Designing a nanobody against the ICEBs1 excisionase

A phenylalanine near the C-terminus of the ICEBs1 excisionase, a small protein from Bacillota, was the landmark of this binding site. It lay in a helix between an arginine and a tyrosine, offering a broad nonpolar ring to the binder, a nanobody. The complexes described here were modelled and every binding outcome was a prediction, with nothing measured.

Target sequence: MSRDRKIVNIDRKEDELSQITMLNAKDVQKILQVSQAKAYEIIRSLNMELKEKGFYVLQGKINKDYFEERFYGKG

Starting nanobody sequence: QVQLQESGGGLVQAGGSLRLSCAASGNIADSLAAGWYRQAPGKERELVAGIRITGVTDYADSVKGRFTISRDNAKNTVYLQMNSLKPEDTAVYYCAVSDDVGGFGVDAMDYWGQGTQVTVSS

Here is the predicted structure of the unmutated complex.
């Protein structure tokens, strides 16, 4: 339990043996056209939000679905 | 760190138009959100319009259809086009940007301009 972190949205895709898409800093930098340093800051901030919501997170990566919700979702 | 300078305010007749500009120094390309806010005498500062780095916008209900926010990263500038102005739009208008992931709330903004007065006469 404590070693296997739950990835955001993995339960929604469990029936499909789903492919969880994670973005790294290079992906974030390319998508948003921000500096590399900013891309790392964004990933840390989003993962902090997910931890506060009770989700497990992977260091240095961010769940793509959550990233898209926060940057392309309705404000 | 980031400095914001508003311009384009002034006195205008009701029904008229103004375009506000917010010129930024530093890394506006790394700013995740920008917005225009206003504060009338005796009132709290409120969101008028916000724009995310992705281009997603949000507007106060009172200005929808009349105001348009836009962002030009090449010019390091955020704009507010204000059409069909009303006396109720009279306020000091502030530009703000955020370095963090968050909404457009006043307390979510990291850097603020000094404000530009907009006065709409009836």
């Amino acid at each position: 339990m404590s070693r296997d972190r739950k990835i955001v949205n993995i339960d929604r895709k469990e029936d499909e043996l789903s492919q969880i898409t994670m973005l790294n800093a290079k992906d974030v930098q390319k998508i948003l056209q921000v500096s590399q340093a900013k891309a790392y800051e964004i990933i840390r901030s989003l993962n902090m939000e997910l931890k506060e919501k009770g989700f497990y997170v992977l260091q240095g990566k961010i769940n793509k679905d959550y990233f898209e919700e926060r940057f392309y979702g309705k404000g | 760190q980031v400095q914001l300078q508003e311009s384009g305010g002034g006195l205008v007749q009701a029904g008229g138009s103004l375009r506000l500009s917010c010129a930024a120094s530093g890394n506006i390309a790394d700013s995740l959100a920008a917005g225009w806010y206003r504060q009338a005498p005796g009132k709290e500062r409120e969101l008028v319009a916000g724009i995310r780095i992705t281009g997603v916008t949000d507007y106060a209900d009172s200005v929808k259809g009349r105001f348009t926010i836009s962002r030009d990263n090449a010019k390091n500038t955020v704009y507010l086009q204000m059409n069909s102005l009303k006396p109720e739009d009279t306020a000091v208008y502030y530009c703000a940007v955020s370095d963090d992931v968050g909404g457009f709330g006043v307390d979510a903004m990291d850097y603020w301009g000094q404000g530009t007065q907009v006065t709409v006469s009836s």

Residues are numbered sequentially along each chain, not by an antibody scheme. At the start, the binder's CDR1 met the target's Ser35, Lys38, Ile42 and Phe71, CDR2 lay along target residues 70 to 73, and CDR3 reached Lys38, Leu46, Arg70 and Phe71. All edits were to the binder, and each variant was compared with the working design, the best one up to that point.

1. Binding to the target under D30Y+V101Y was predicted to be impaired. In CDR1, Asp30 had hydrogen-bonded to the target's Ser35 and rested against Lys38, while Val101 in CDR3 had touched the target's Leu46, Arg70 and Phe71. The variant could not be placed reliably. Either tyrosine may have been too bulky, and both were dropped.

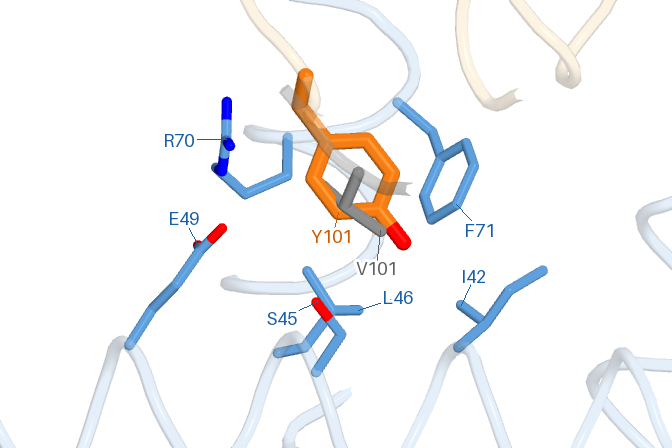
V101Y beside the target's Ile42, Leu46, Arg70 and Phe71, with the old side chain gray, the new one orange and target residues blue. The close-ups each come from a single predicted structure, whose polar contacts are dashed; only those that persist from model to model count as bonds in the text.

2. Predicted binding with V101F held about level. A phenyl ring could in principle suit the largely nonpolar patch that valine had occupied, but the binding geometry was uncertain, so the tie was weak evidence that it fitted. Val101 stayed.

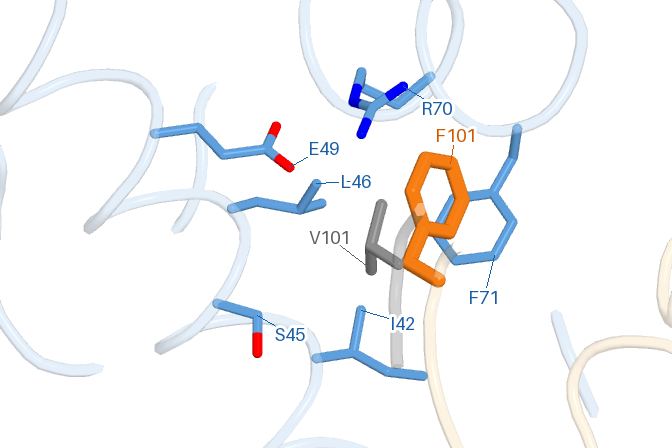
V101F with the target's Ile42, Leu46, Arg70 and Phe71.

3. In the S31I+D58N variant, modelled recognition of the target was improved over the working design. Position 31 in CDR1 made no lasting contact as either residue, and position 58 in CDR2 only grazed the target's Gly75 before and after. Elsewhere, the binder's Arg52 settled against the target's Phe71, and its Val101 against Ile42. The benefit may have been indirect and could not be assigned to either edit. Both were carried forward.

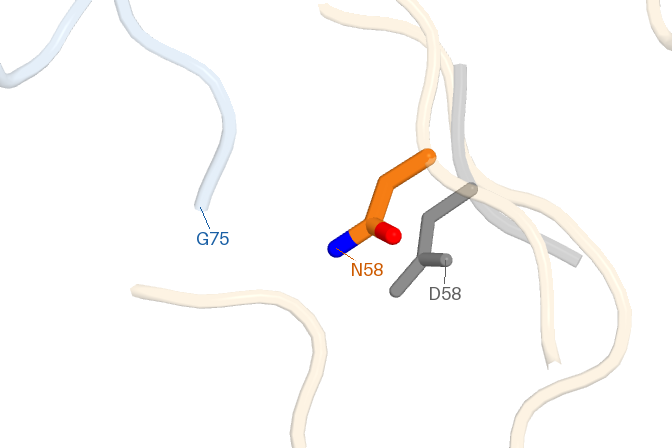
D58N near the target's Gly75.

4. When D99H was applied, the hold on the target was predicted to strengthen. This CDR3 position hydrogen-bonded to the target's Lys38 through its backbone, and histidine kept that bond. The neighbouring Asp100 now lay near the target's Glu41, an unfavorable pairing of like charges, so the contacts did not explain the gain. His99 joined the working design.

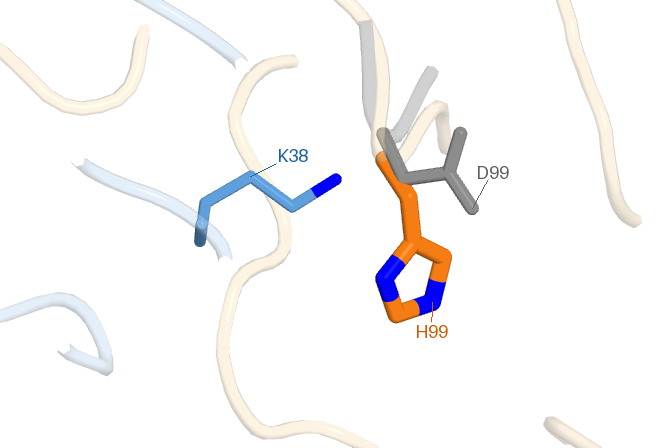
D99H beside the target's Lys38.

5. Binding under L32W+H99Q was predicted to be severely impaired. The binder's Leu32, in CDR1, had nestled against the target's Lys38 and Ile42, and His99 had made the backbone bond to Lys38. No dependable arrangement emerged for the variant. Tryptophan may have overfilled the leucine's space, although glutamine's share in the loss was unknown. Neither was kept.

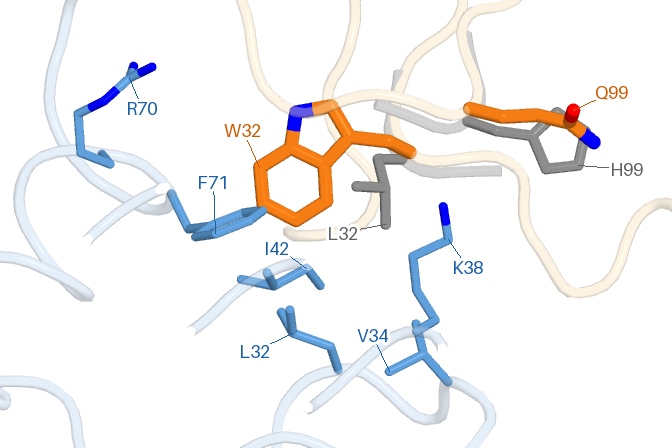
L32W+H99Q overlaid on the earlier pose, with the target's Val34, Lys38, Ile42 and Phe71.

6. Computed binding with L32Q+I53V worsened sharply, and the nanobody had no well-defined position. Ile53 in CDR2 had pressed on the target's Leu32 and Phe71, while the binder's own Leu32 had covered Lys38 and Ile42. One edit made a nonpolar side chain polar and the other shortened one, so either could have weakened the hydrophobic packing. Both were discarded.

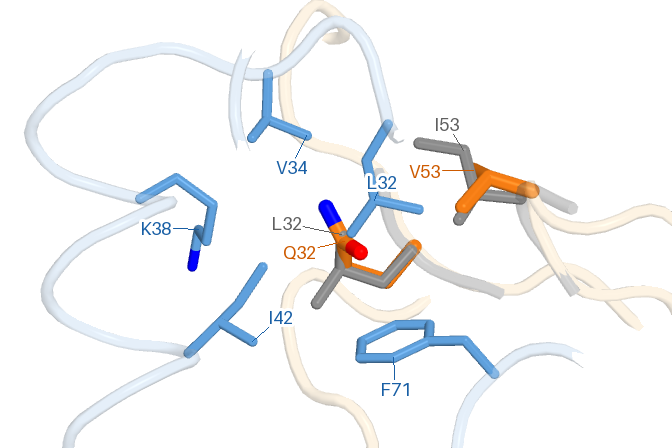
L32Q+I53V overlaid on the earlier pose, with the target's Leu32, Lys38, Ile42 and Phe71.

7. In the L32I+D100S variant, predicted recognition was poorer than in the working design. Isoleucine at binder position 32 touched the target's Phe71 in place of Lys38 and Ile42. Ser100 removed the like-charge pairing with the target's Glu41 and only brushed that residue. Perhaps the altered packing of a beta-branched side chain outweighed any electrostatic relief, but the edits were not tested apart, and neither was retained.

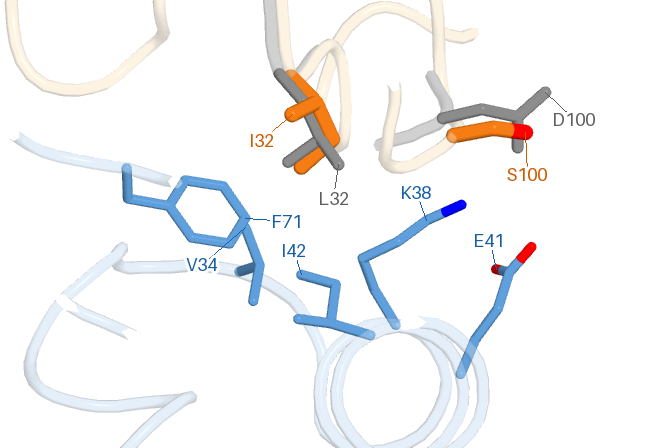
L32I+D100S with the target's Lys38, Glu41, Ile42 and Phe71.

8. When D30Q was applied, the association was expected to weaken greatly. Asp30 had fitted against the target's Val34, Ser35 and Lys38, hydrogen-bonding to Ser35 at both backbone and side chain. Glutamine gave no trustworthy model. Although still polar, it is longer and uncharged, which suggested that a short acid suited this spot beside a lysine. Asp30 remained.

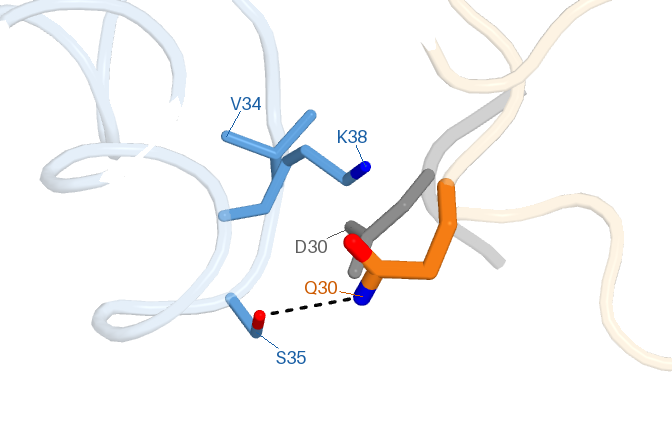
D30Q with the target's Val34, Ser35 and Lys38.

9. Modelled binding under T54Y was heavily impaired. Thr54 in CDR2 had hydrogen-bonded to the backbone of the target's Phe71 while lying against Phe71 and Tyr72. The tyrosine variant could not be positioned with confidence. Such a close approach to the main chain probably required a compact residue, and threonine was retained.

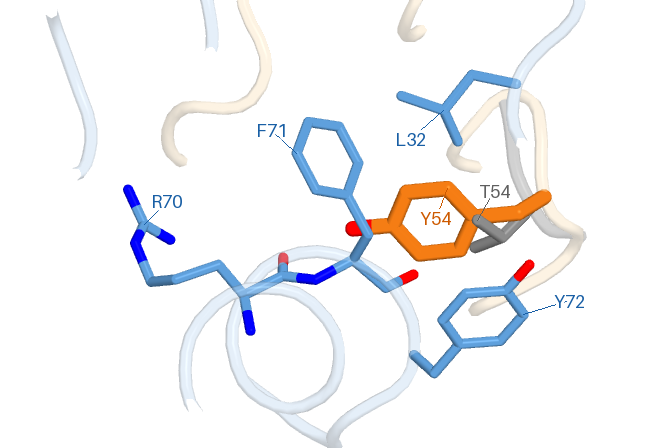
T54Y overlaid on the earlier pose, with the target's Leu32, Arg70, Phe71 and Tyr72.

10. Predicted binding with G102N worsened. Gly102 in CDR3 had skimmed the target's Arg70, whereas asparagine made no persistent contact, although the backbone of the binder's Val101 gained a hydrogen bond to Arg70. These contacts did not account for the loss, which may have reflected the loop's need for glycine's flexibility. The edit was set aside.

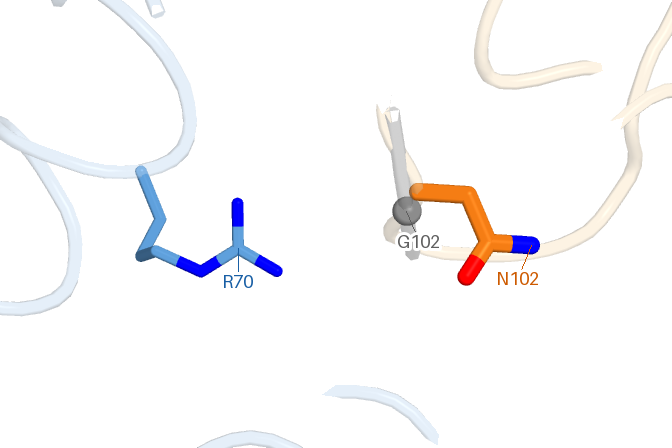
G102N near the target's Arg70.

11. In the D30Y variant, computed recognition was far poorer than in the working design, and no reliable complex was obtained. Tyrosine, now tested alone, replaced the aspartate that had sat against the target's Val34, Ser35 and Lys38. As with glutamine, added size and lost charge were plausible causes, so Asp30 stayed.

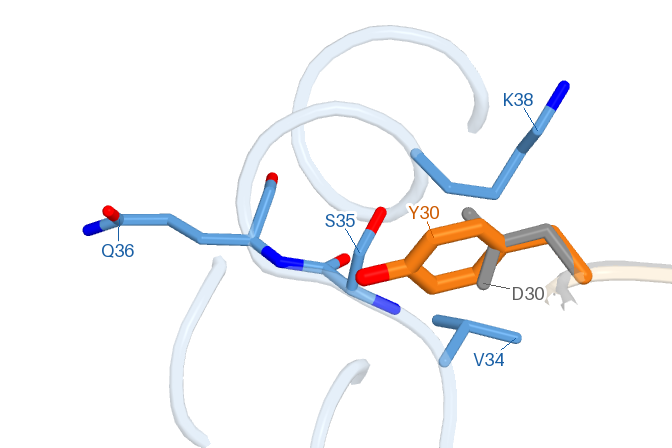
D30Y overlaid on the earlier pose, with the target's Val34, Ser35, Gln36 and Lys38.

12. When A33F was applied, binding was predicted to strengthen greatly. Ala33 in CDR1 had made no regular contact, but phenylalanine reached the target's Arg70 and Phe71. The ring probably filled unused space, with an arginine and another aromatic ring as suitable partners. The binder's Val101 left Phe71 and gained a backbone hydrogen bond to Arg70. Asp30 lost its hydrogen bonds to the target's Ser35, which suggested that they were dispensable here. Phe33 entered the working design.

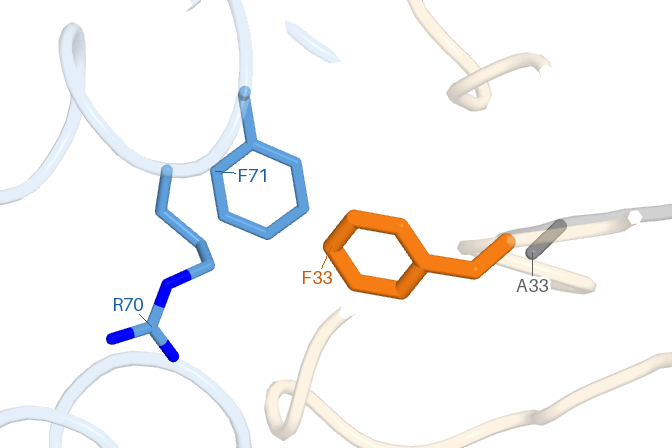
A33F with the target's Arg70 and Phe71.

13. Binding under R52Y was predicted to be badly impaired. Arg52 in CDR2 had hydrogen-bonded to the backbone of the target's Arg70 and stretched along Phe71 and Tyr72. With tyrosine, the placement became uncertain. A rigid ring presumably could not copy arginine's combination of a flexible stem and a charged, hydrogen-donating tip. Arg52 was kept.

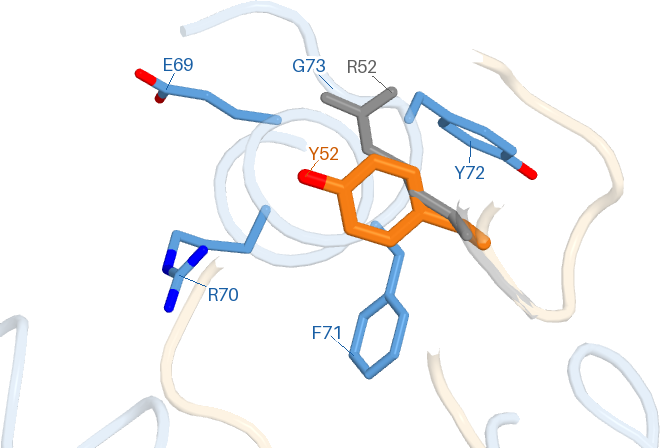
R52Y with the target's Arg70, Phe71, Tyr72 and Gly73.

14. Modelled binding with T54R worsened steeply, leaving no dependable pose. Arginine can donate hydrogen bonds, but it is much longer than the threonine that had tucked against the target's Phe71 and Tyr72 and bonded to the Phe71 backbone. Like the tyrosine result, this pointed to limited room, and Thr54 stayed.

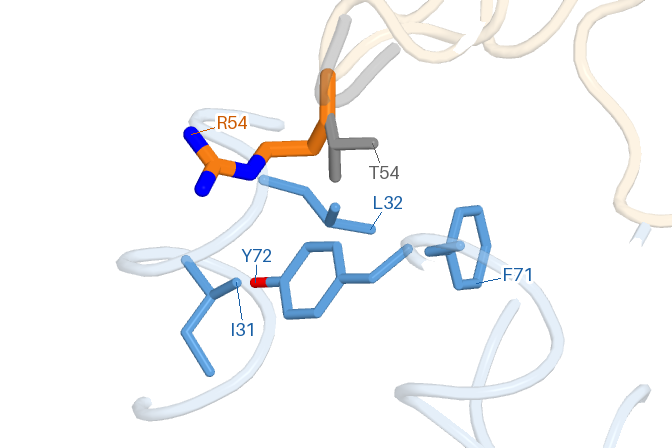
T54R with the target's Ile31, Leu32, Phe71 and Tyr72.

15. In the D30W+F33I variant, predicted recognition was much poorer than in the working design, and the arrangement was unresolved. Asp30 had still leaned on the target's Val34 and Lys38, and Phe33 on Arg70 and Phe71. Bulk at position 30, loss of the ring at 33, or both could have been responsible. Neither edit was adopted.

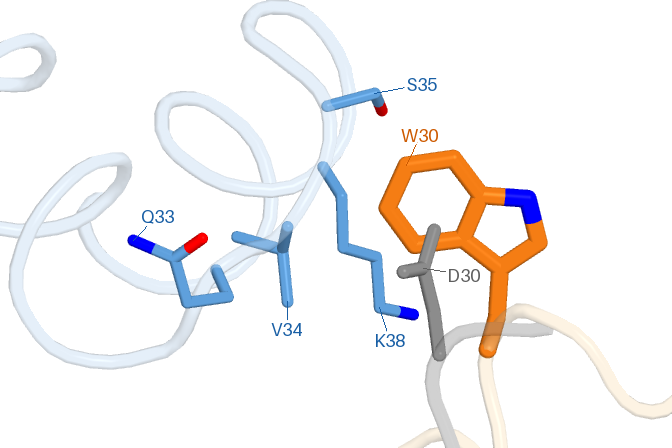
D30W overlaid on the earlier pose, with the target's Gln33, Val34, Ser35 and Lys38.

16. When R52Q was applied, the interaction was expected to weaken greatly. Glutamine lost arginine's bond to the target's Arg70 backbone and its packing on Tyr72, and only grazed Arg70 and Phe71. The binder's Leu32 also came away from the target's Lys38, Phe33 from Arg70, and Val101 from Ser45. Asp30 regained its bonds to Ser35, but that did not compensate. Arg52 seemed to seat the wider interface, and it was retained.

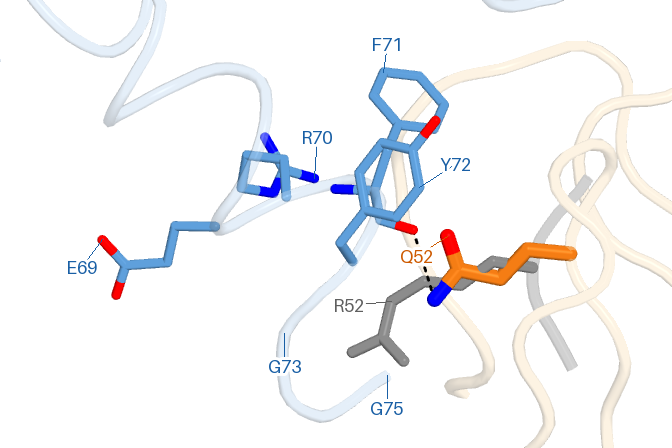
R52Q with the target's Arg70, Phe71, Tyr72 and Gly73.

17. Computed binding under L32F+R52F was severely impaired, with no credible placement. The binder's Leu32 had bridged the target's Lys38, Ile42 and Phe71, and Arg52 had gripped the stretch from Arg70 to Tyr72. A ring may have crowded position 32, and at 52 it had no donor for the bond to the target's backbone. The effects could not be separated, and both edits were dropped.

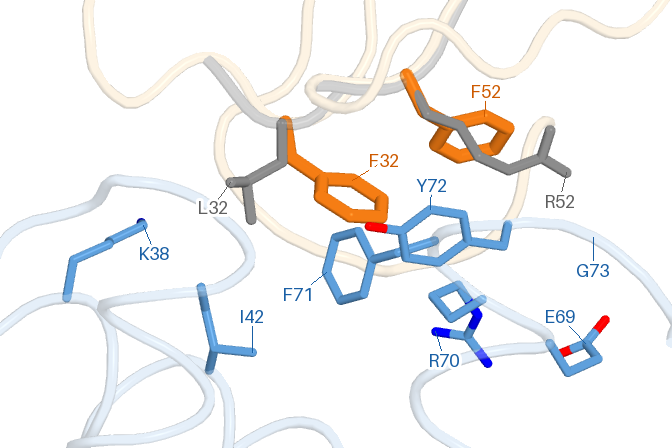
L32F+R52F overlaid on the earlier pose, with the target's Lys38, Ile42, Arg70, Phe71 and Tyr72.

The best design overall was variant 12, which carried S31I+A33F+D58N+D99H. It was predicted to bind far better than the starting nanobody, and its interface was modelled with confidence.

Final nanobody sequence: QVQLQESGGGLVQAGGSLRLSCAASGNIADILFAGWYRQAPGKERELVAGIRITGVTNYADSVKGRFTISRDNAKNTVYLQMNSLKPEDTAVYYCAVSHDVGGFGVDAMDYWGQGTQVTVSS

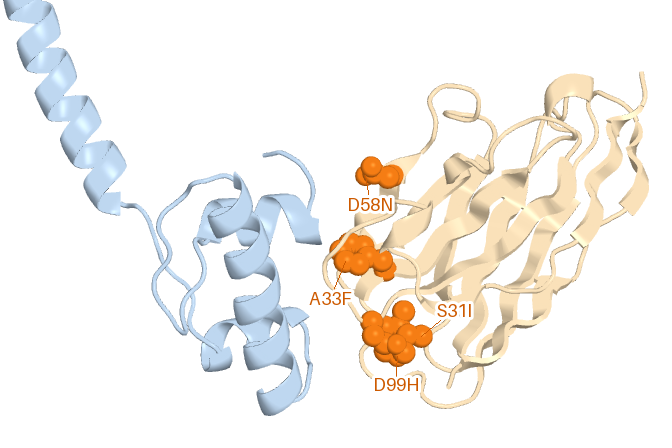
The final complex, with the target pale blue, the binder pale orange and the side chains that differ from the start as orange spheres.

The predictions favored a binder that enclosed the target's Phe71 and its neighbours. That called for an aromatic ring at binder position 33 against Arg70 and Phe71, a long arginine at 52 and a compact threonine at 54, the last two hydrogen-bonding to the target's backbone. Aliphatic side chains completed the surface: the binder's Leu32 on Lys38, Ile42 and Phe71, Ile53 on the target's Leu32 and Phe71, Val56 on Tyr72, and Val101 on Ile42, Ser45 and Leu46. Around that core, the models preferred a short acid at 30 beside the target's Lys38, histidine over aspartate at 99, glycine at 102, and Ile31 with Asn58 as a pair.

The predictions argued against larger side chains at binder positions 30 and 54, and against exchanging Arg52 for a ring or a shorter amide. Replacing the binder's Leu32 also fared poorly, though it was always changed alongside another residue. Added bulk was most clearly favored where a small residue had left the target's Arg70 and Phe71 within reach but untouched.